# Tuning a minibinder against a YgjP-like metallopeptidase

The starting design is a 69-residue minibinder, and its target is a bacterial YgjP-like metallopeptidase domain-containing protein, possibly just one domain of it. All structures and binding effects here are computed, not measured in a lab.

Target: MLPFGRRALRRWFKKRAAEKIIPRAERFAQSLGVKYNQIQMTDSKFRWGSCSTKDNLNLNWRLIKAPVFVIDYIIVHELTHLIEGNHTPRFWNIVHAQVANMDKAKKWLKENGQLLLSDL

Starting design: QDEDDEDDEYEVEGLLAAEKNGEYYLVFLPKNLTDPSFIKKNPPAVKFSKKQLKIIMKAFGLPLIKIKN

Folding the sequences together gives this model.
Amino acid sequence: MLPFGRRALRRWFKKRAAEKIIPRAERFAQSLGVKYNQIQMTDSKFRWGSCSTKDNLNLNWRLIKAPVFVIDYIIVHELTHLIEGNHTPRFWNIVHAQVANMDKAKKWLKENGQLLLSDL
Amino acid sequence: QDEDDEDDEYEVEGLLAAEKNGEYYLVFLPKNLTDPSFIKKNPPAVKFSKKQLKIIMKAFGLPLIKIKN
């Protein structure tokens, strides 16, 4: 396969990811009553998301390949760090209140996550 | 700063999921696709495993198209 096609596809995926994920993150942030600085689509091969000390949400563009309930789980997980820094029982209660399918999302990621974290 | 990149000799409008000779691909649909012969030969495509392609197909609602020689 030509390198040109892979670069164009990655760009297309990143654009689709931003278009779908950013509005969902905005809605969850509003529901949680939190504010973030900005959302960045990242290209990590080992991490789905992070929340920086400047309240930047880093969300992997590869999430665009996942079911919506998985996307929502990752968004809420990272947003919840703005409320509770550690993975305490309170942290998980907040996440579960926003994403009822939390356990299903975690299972889906265990079963399929490595495949989606590949190059493309 | 609205047009972030000047790169784009090739603007993708959408994707097709395709199978050719037992191998699986995402095939690019350019924004300016006006010629149906686009698919005949060497369309821009990226190969995936069957499992990867199925996951992507579900995410984007893509049917699988078979390509003949």
């Amino acid at each position: 396969m030509l390198p040109f096609g892979r670069r164009a596809l990655r760009r297309w995926f990143k654009k689709r990811a931003a278009e779908k994920i950013i509005p969902r993150a905005e809605r969850f942030a509003q529901s949680l009553g939190v504010k973030y600085n900005q959302i960045q689509m990242t290209d990590s091969k080992f991490r789905w998301g992070s929340c920086s000390t400047k309240d930047n949400l880093n969300l992997n563009w590869r999430l665009i390949k996942a079911p919506v309930f998985v996307i929502d789980y990752i968004i809420v997980h990272e947003l919840t760090h703005l409320i509770e820094g550690n993975h305490t029982p309170r942290f998980w209660n907040i996440v579960h209140a926003q994403v009822a399918n939390m356990d299903k999302a975690k299972k889906w990621l265990k079963e399929n996550g490595q495949l989606l974290l590949s190059d493309l | 700063q609205d047009e972030d990149d000047e790169d784009d000799e090739y603007e993708v409008e959408g994707l097709l999921a395709a199978e050719k000779n037992g191998e699986y691909y995402l095939v690019f649909l350019p924004k300016n696709l006006t010629d149906p012969s686009f698919i005949k030969k060497n369309p821009p495509a990226v190969k995936f495993s069957k499992k990867q392609l199925k996951i992507i197909m579900k995410a984007f609602g893509l049917p699988l198209i078979k390509i003949k020689n």

The binder's strands place L15, L26, F28 and V46 against L9 on a target helix. Its third helix sets F60 against target W12, F13, R16 and I64, and I55 against target W108, N112 and L116. Binder D7 and D8 form salt bridges with target R11. Each mutant is made from the best design so far and compared with it.

1. L26Q changes a second-strand leucine that rests on target L9. Introducing it lowers predicted affinity sharply. No reliable bound arrangement emerges, probably because a polar amide is costly to bury against a hydrophobic surface.

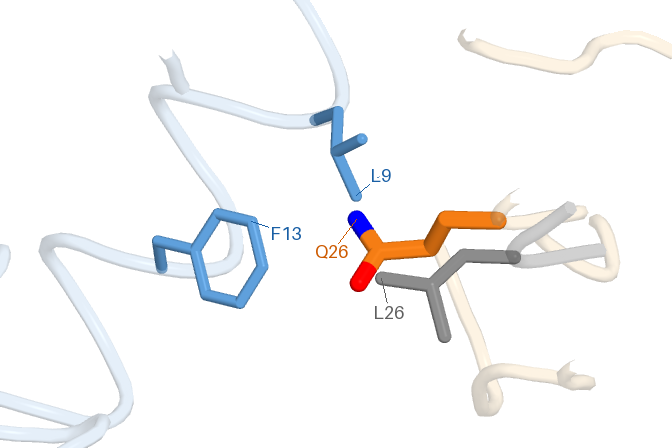
L26Q beside target L9 and F13, with the old side chain gray, the new one orange and target residues blue. In every panel, a dashed line is a polar contact in that particular model; the discussion ignores those that don't recur across predictions.

2. E9L+V46I changes a loop glutamate with no lasting target contact and a third-strand valine touching target R6 and L9. Predicted affinity goes far down. I46 keeps those partners and adds target L120, while the new loop leucine finds none. The contacts don't explain the drop, and either change could be responsible.

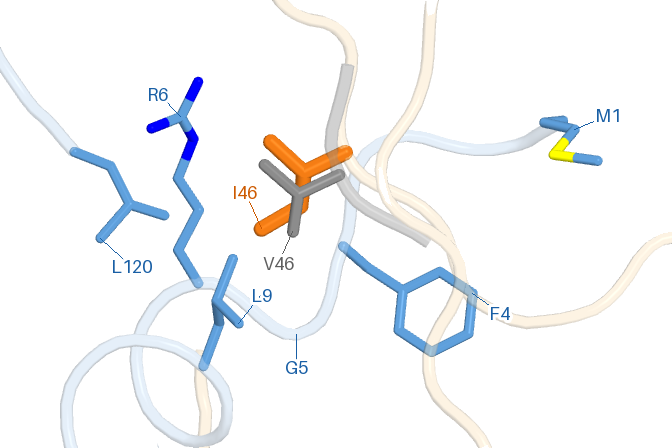
V46I with target residues including R6, L9 and L120.

3. D7E+V46M lengthens both the first-helix aspartate paired with target R11 and the valine on target R6 and L9. In this mutant, modelled binding is weaker. E7 pairs with target R7 instead, and M46 touches target R6 and L120. Binder positions 46 and 48 both lose target L9, a plausible cost, though the moved salt bridge may matter too.

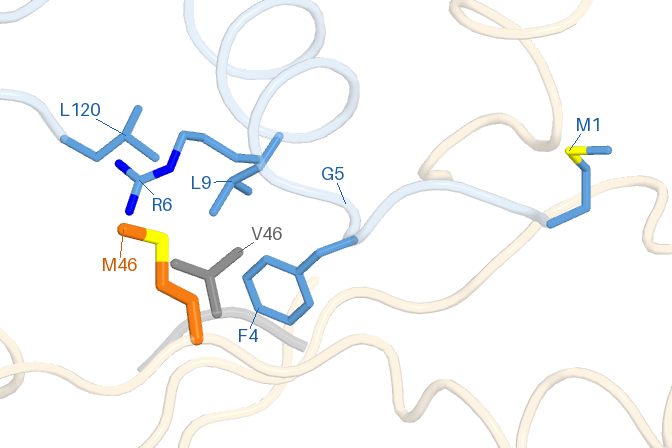
V46M with target residues including R6, L9 and L120.

4. K47E reverses the charge of a third-strand residue that has no regular partner on the target. In silico, it should leave affinity about the same. E47 also stays out of the interface, which likely explains the tolerance, and the change is not kept.

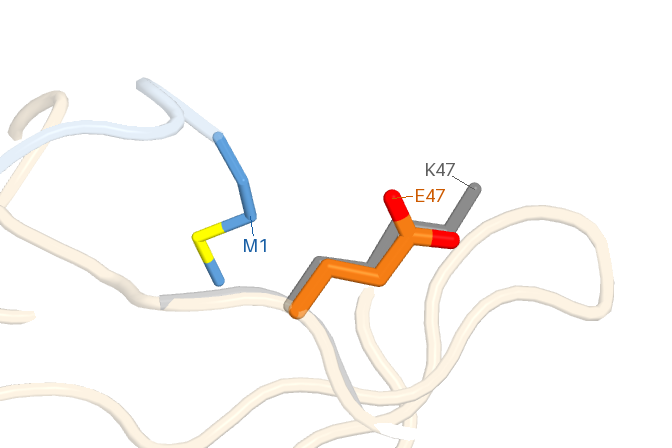
K47E near target M1.

5. P44H replaces a loop proline that makes no consistent target contact. Introducing it keeps predicted affinity roughly level. H44 reaches target F4 while binder F60 loses target R16, so the two may offset each other, or both may be minor. The proline stays.

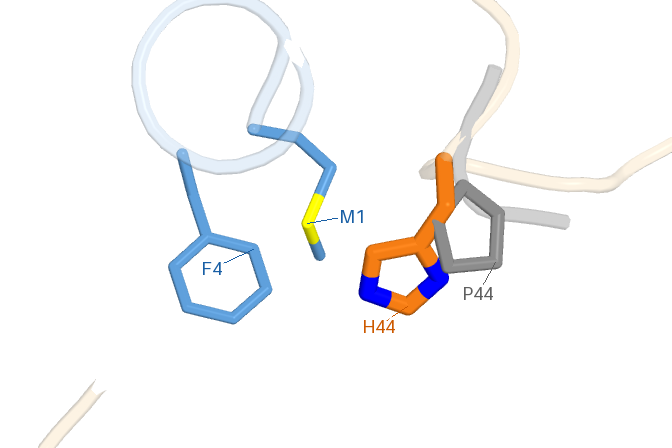
P44H near target M1 and F4.

6. L29Y puts an aromatic ring at a second-strand position outside the interface. The affinity prediction comes back flat. Y29 doesn't engage the target either, and a new contact between binder E6 and target F4 seems to add little. The starting design remains the best so far.

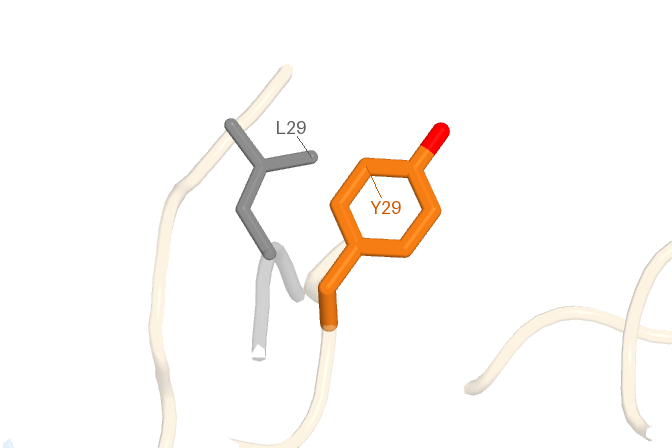
L29Y, with no target residue close enough to draw.

7. V46W+F60V enlarges the valine on target R6 and L9 and shrinks the phenylalanine lying against target W12, F13, R16 and I64. In this mutant, binding is predicted to be far weaker, and the binder finds no convincing placement. Tryptophan may crowd one site, valine may leave a hole at the other, or both.

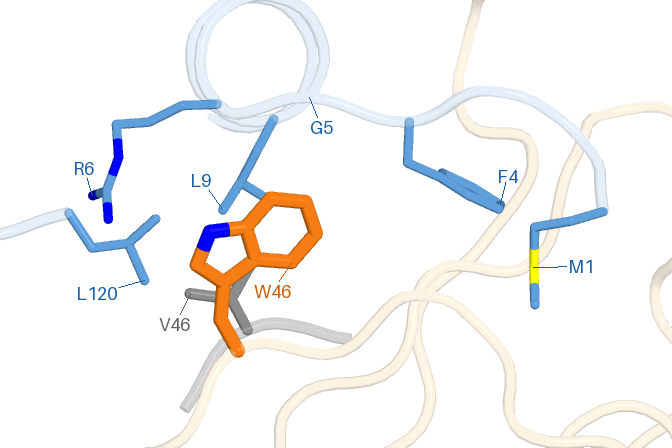
V46W with target residues including G5, R6, L9 and L120.

8. E9Q removes the charge from the loop glutamate, which lacks a target partner. By computation, it should hardly alter affinity. Q9 remains unengaged, though binder D4 now touches target R7. This charge appears dispensable, but the change is not carried forward.

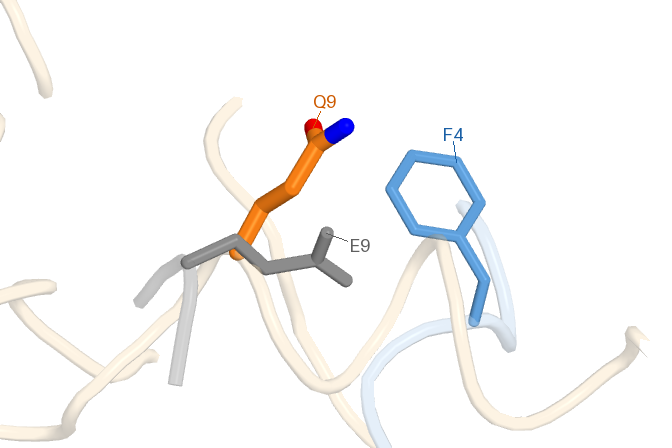
E9Q near target F4.

9. D8Q+Y25L neutralizes a loop aspartate paired with target R11 and replaces a second-strand tyrosine with no stable target contact. Introducing the pair lowers predicted affinity. Q8 only grazes target R11, and L25 grazes target M1. The missing salt bridge is one possible cause, but the third helix also repacks, with binder I55 trading target W108 and N112 for L115.

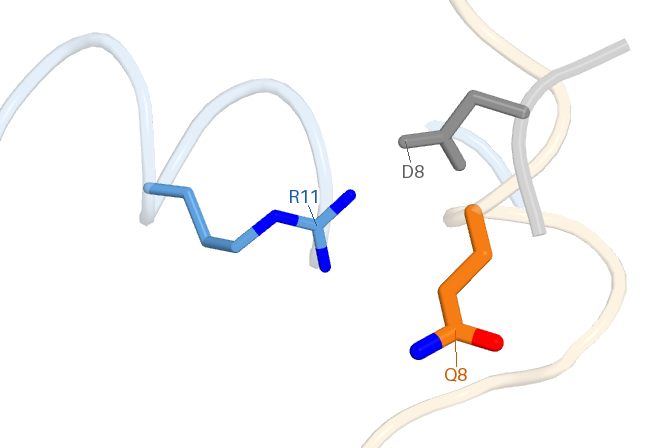
D8Q beside target R11, with the old binder laid onto the new pose.

10. Q52L changes a third-helix glutamine that lies against target L115 and hydrogen-bonds to target S118. Predicted affinity goes up, making this the best design so far. L52 gives up the hydrogen bond and stays on L115. With target L116 and L120 also nearby, a hydrophobic side chain probably suits this patch better than an amide.

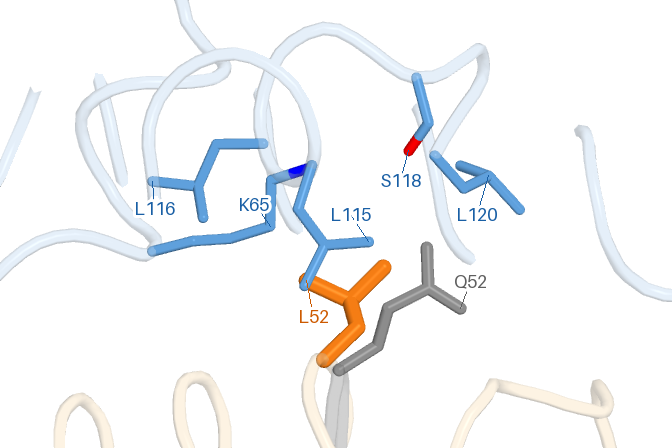
Q52L among target K65, L115, L116, S118 and L120.

11. L29Y+A45W combines the tyrosine outside the interface with a change to a third-strand alanine that brushes target F4. In this mutant, modelled binding is stronger, and both changes are kept. Neither ring holds a target contact, but binder D5 gains a salt bridge to target R11 and binder Y10 meets target F4, suggesting an indirect effect. L29Y was neutral earlier, yet without A45W tested alone, the credit stays with the pair.

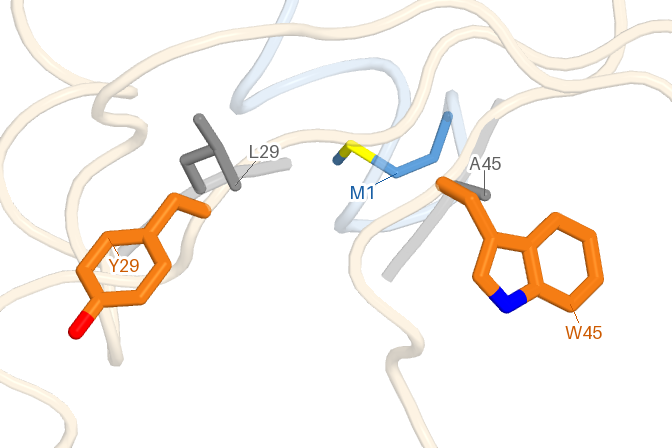
L29Y+A45W, shown with target M1.

12. P30A replaces a second-strand proline that sits clear of the target. In silico, it should raise affinity, and it joins the best design so far. A30 also sits clear, but binder D7 gains contact with target F4, a salt bridge to R7 and a hydrogen bond from its own backbone to R11, while binder D5 releases R11. Removing the proline's backbone constraint may let the acidic first helix settle differently.

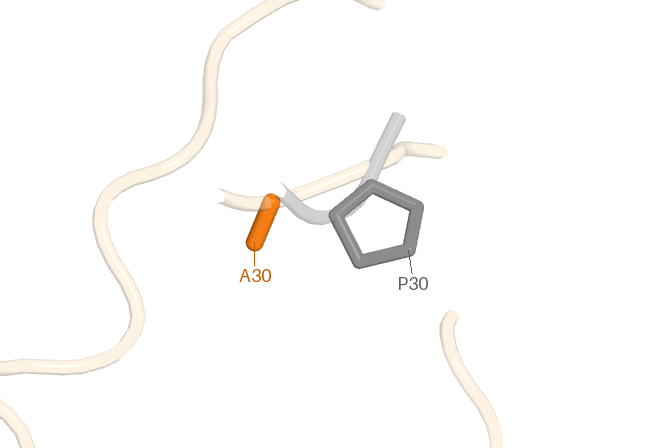
P30A, with no target residue close enough to draw.

13. E3M changes a first-helix glutamate that only skims target M1, L2 and R7. Introducing it leaves predicted affinity about where it was. M3 makes no lasting contact, and there was probably little to lose here. The glutamate stays.

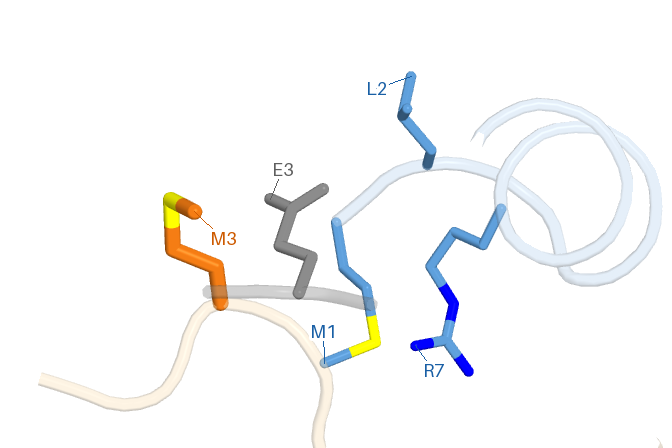
E3M near target M1, L2 and R7.

14. K51L+I55V alters two third-helix residues. K51 touches target L115 and hydrogen-bonds to target N112 and the backbone of E111, while I55 rests on target W108, N112 and L116. Predicted affinity falls steeply. The binder shifts, L51 scarcely reaches L115, and V55 lies on target K65 instead. Leucine's side chain cannot make those hydrogen bonds and valine fills less space, so either change could loosen this end of the interface.

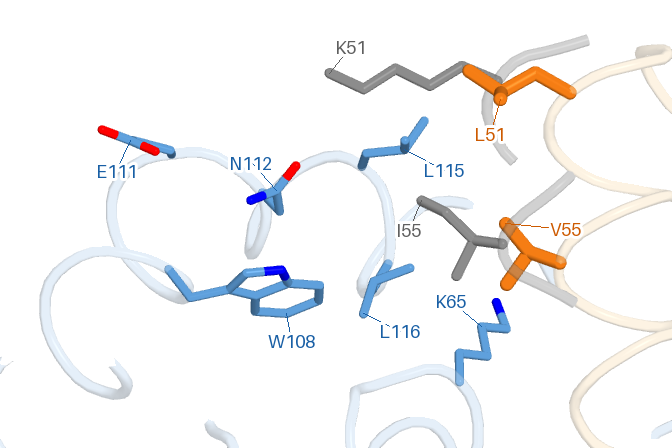
K51L+I55V with target K65, W108, E111, N112, L115 and L116.

15. A59S adds a hydroxyl to a third-helix alanine touching target K65. In this mutant, binding is expected to be about as strong as in the best design so far. S59 hydrogen-bonds to the backbone of K65, which may only repay the cost of taking the hydroxyl out of water. The alanine is retained.

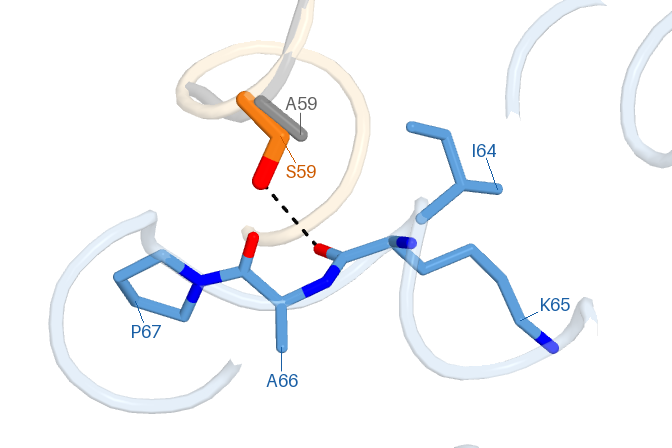
A59S beside target I64, K65, A66 and P67.

16. V12T swaps a methyl for a hydroxyl on a loop valine that contacts target A8 and W12. By computation, it should lower affinity. T12 keeps W12 but loses A8, and target F4 exchanges binder F28, L33 and F38 for A30, K40 and P44. Threonine and valine are nearly the same shape, so added polarity is the likely problem.

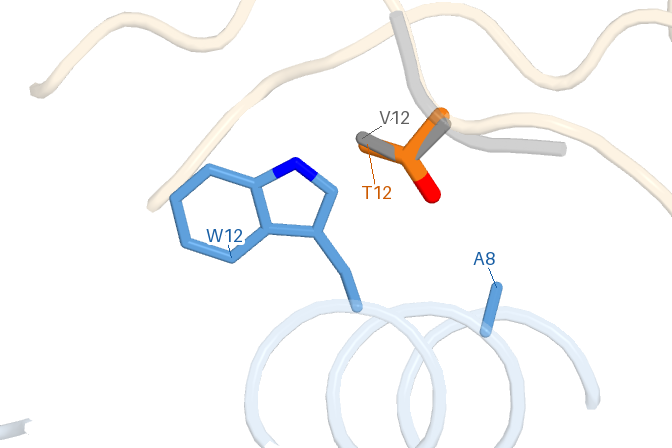
V12T beside target A8 and W12.

The best design overall is mutant 12, which carries L29Y+P30A+A45W+Q52L. It is predicted to bind far better than the starting design, with a confidently modelled interface.

Final design: QDEDDEDDEYEVEGLLAAEKNGEYYLVFYAKNLTDPSFIKKNPPWVKFSKKLLKIIMKAFGLPLIKIKN

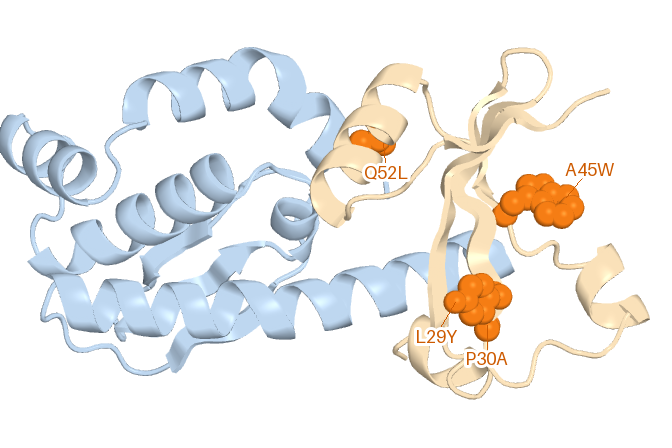
The final complex, with the target pale blue, the binder pale orange and the side chains that differ from the start as orange spheres.

So what does this target want? The predictions favor a hydrophobic face over target L9, W12 and F13, built from binder V12, L15, L26, F28, V46, F48 and F60, with binder Y10, F28, L33 and F38 gathered around target F4. On the third helix, they favor leucine at 52 against target L115, alongside a hydrogen-bonding lysine at 51 and isoleucine at 55. Acidic residues complete the final model, where binder D4, D7 and E11 pair with target R7, R10, K14 and K15. Positions without direct contact also deserve attention, namely alanine at 30 and the aromatic pair at 29 and 45.

The predictions argue against polar side chains at binder positions 12 and 26. Enlarging V46, shrinking I55 or F60, and removing the charge of D8 or K51 also look risky, although each was tried only alongside another change. An extra contact, like those made by binder H44 and S59, is no guarantee of better predicted binding.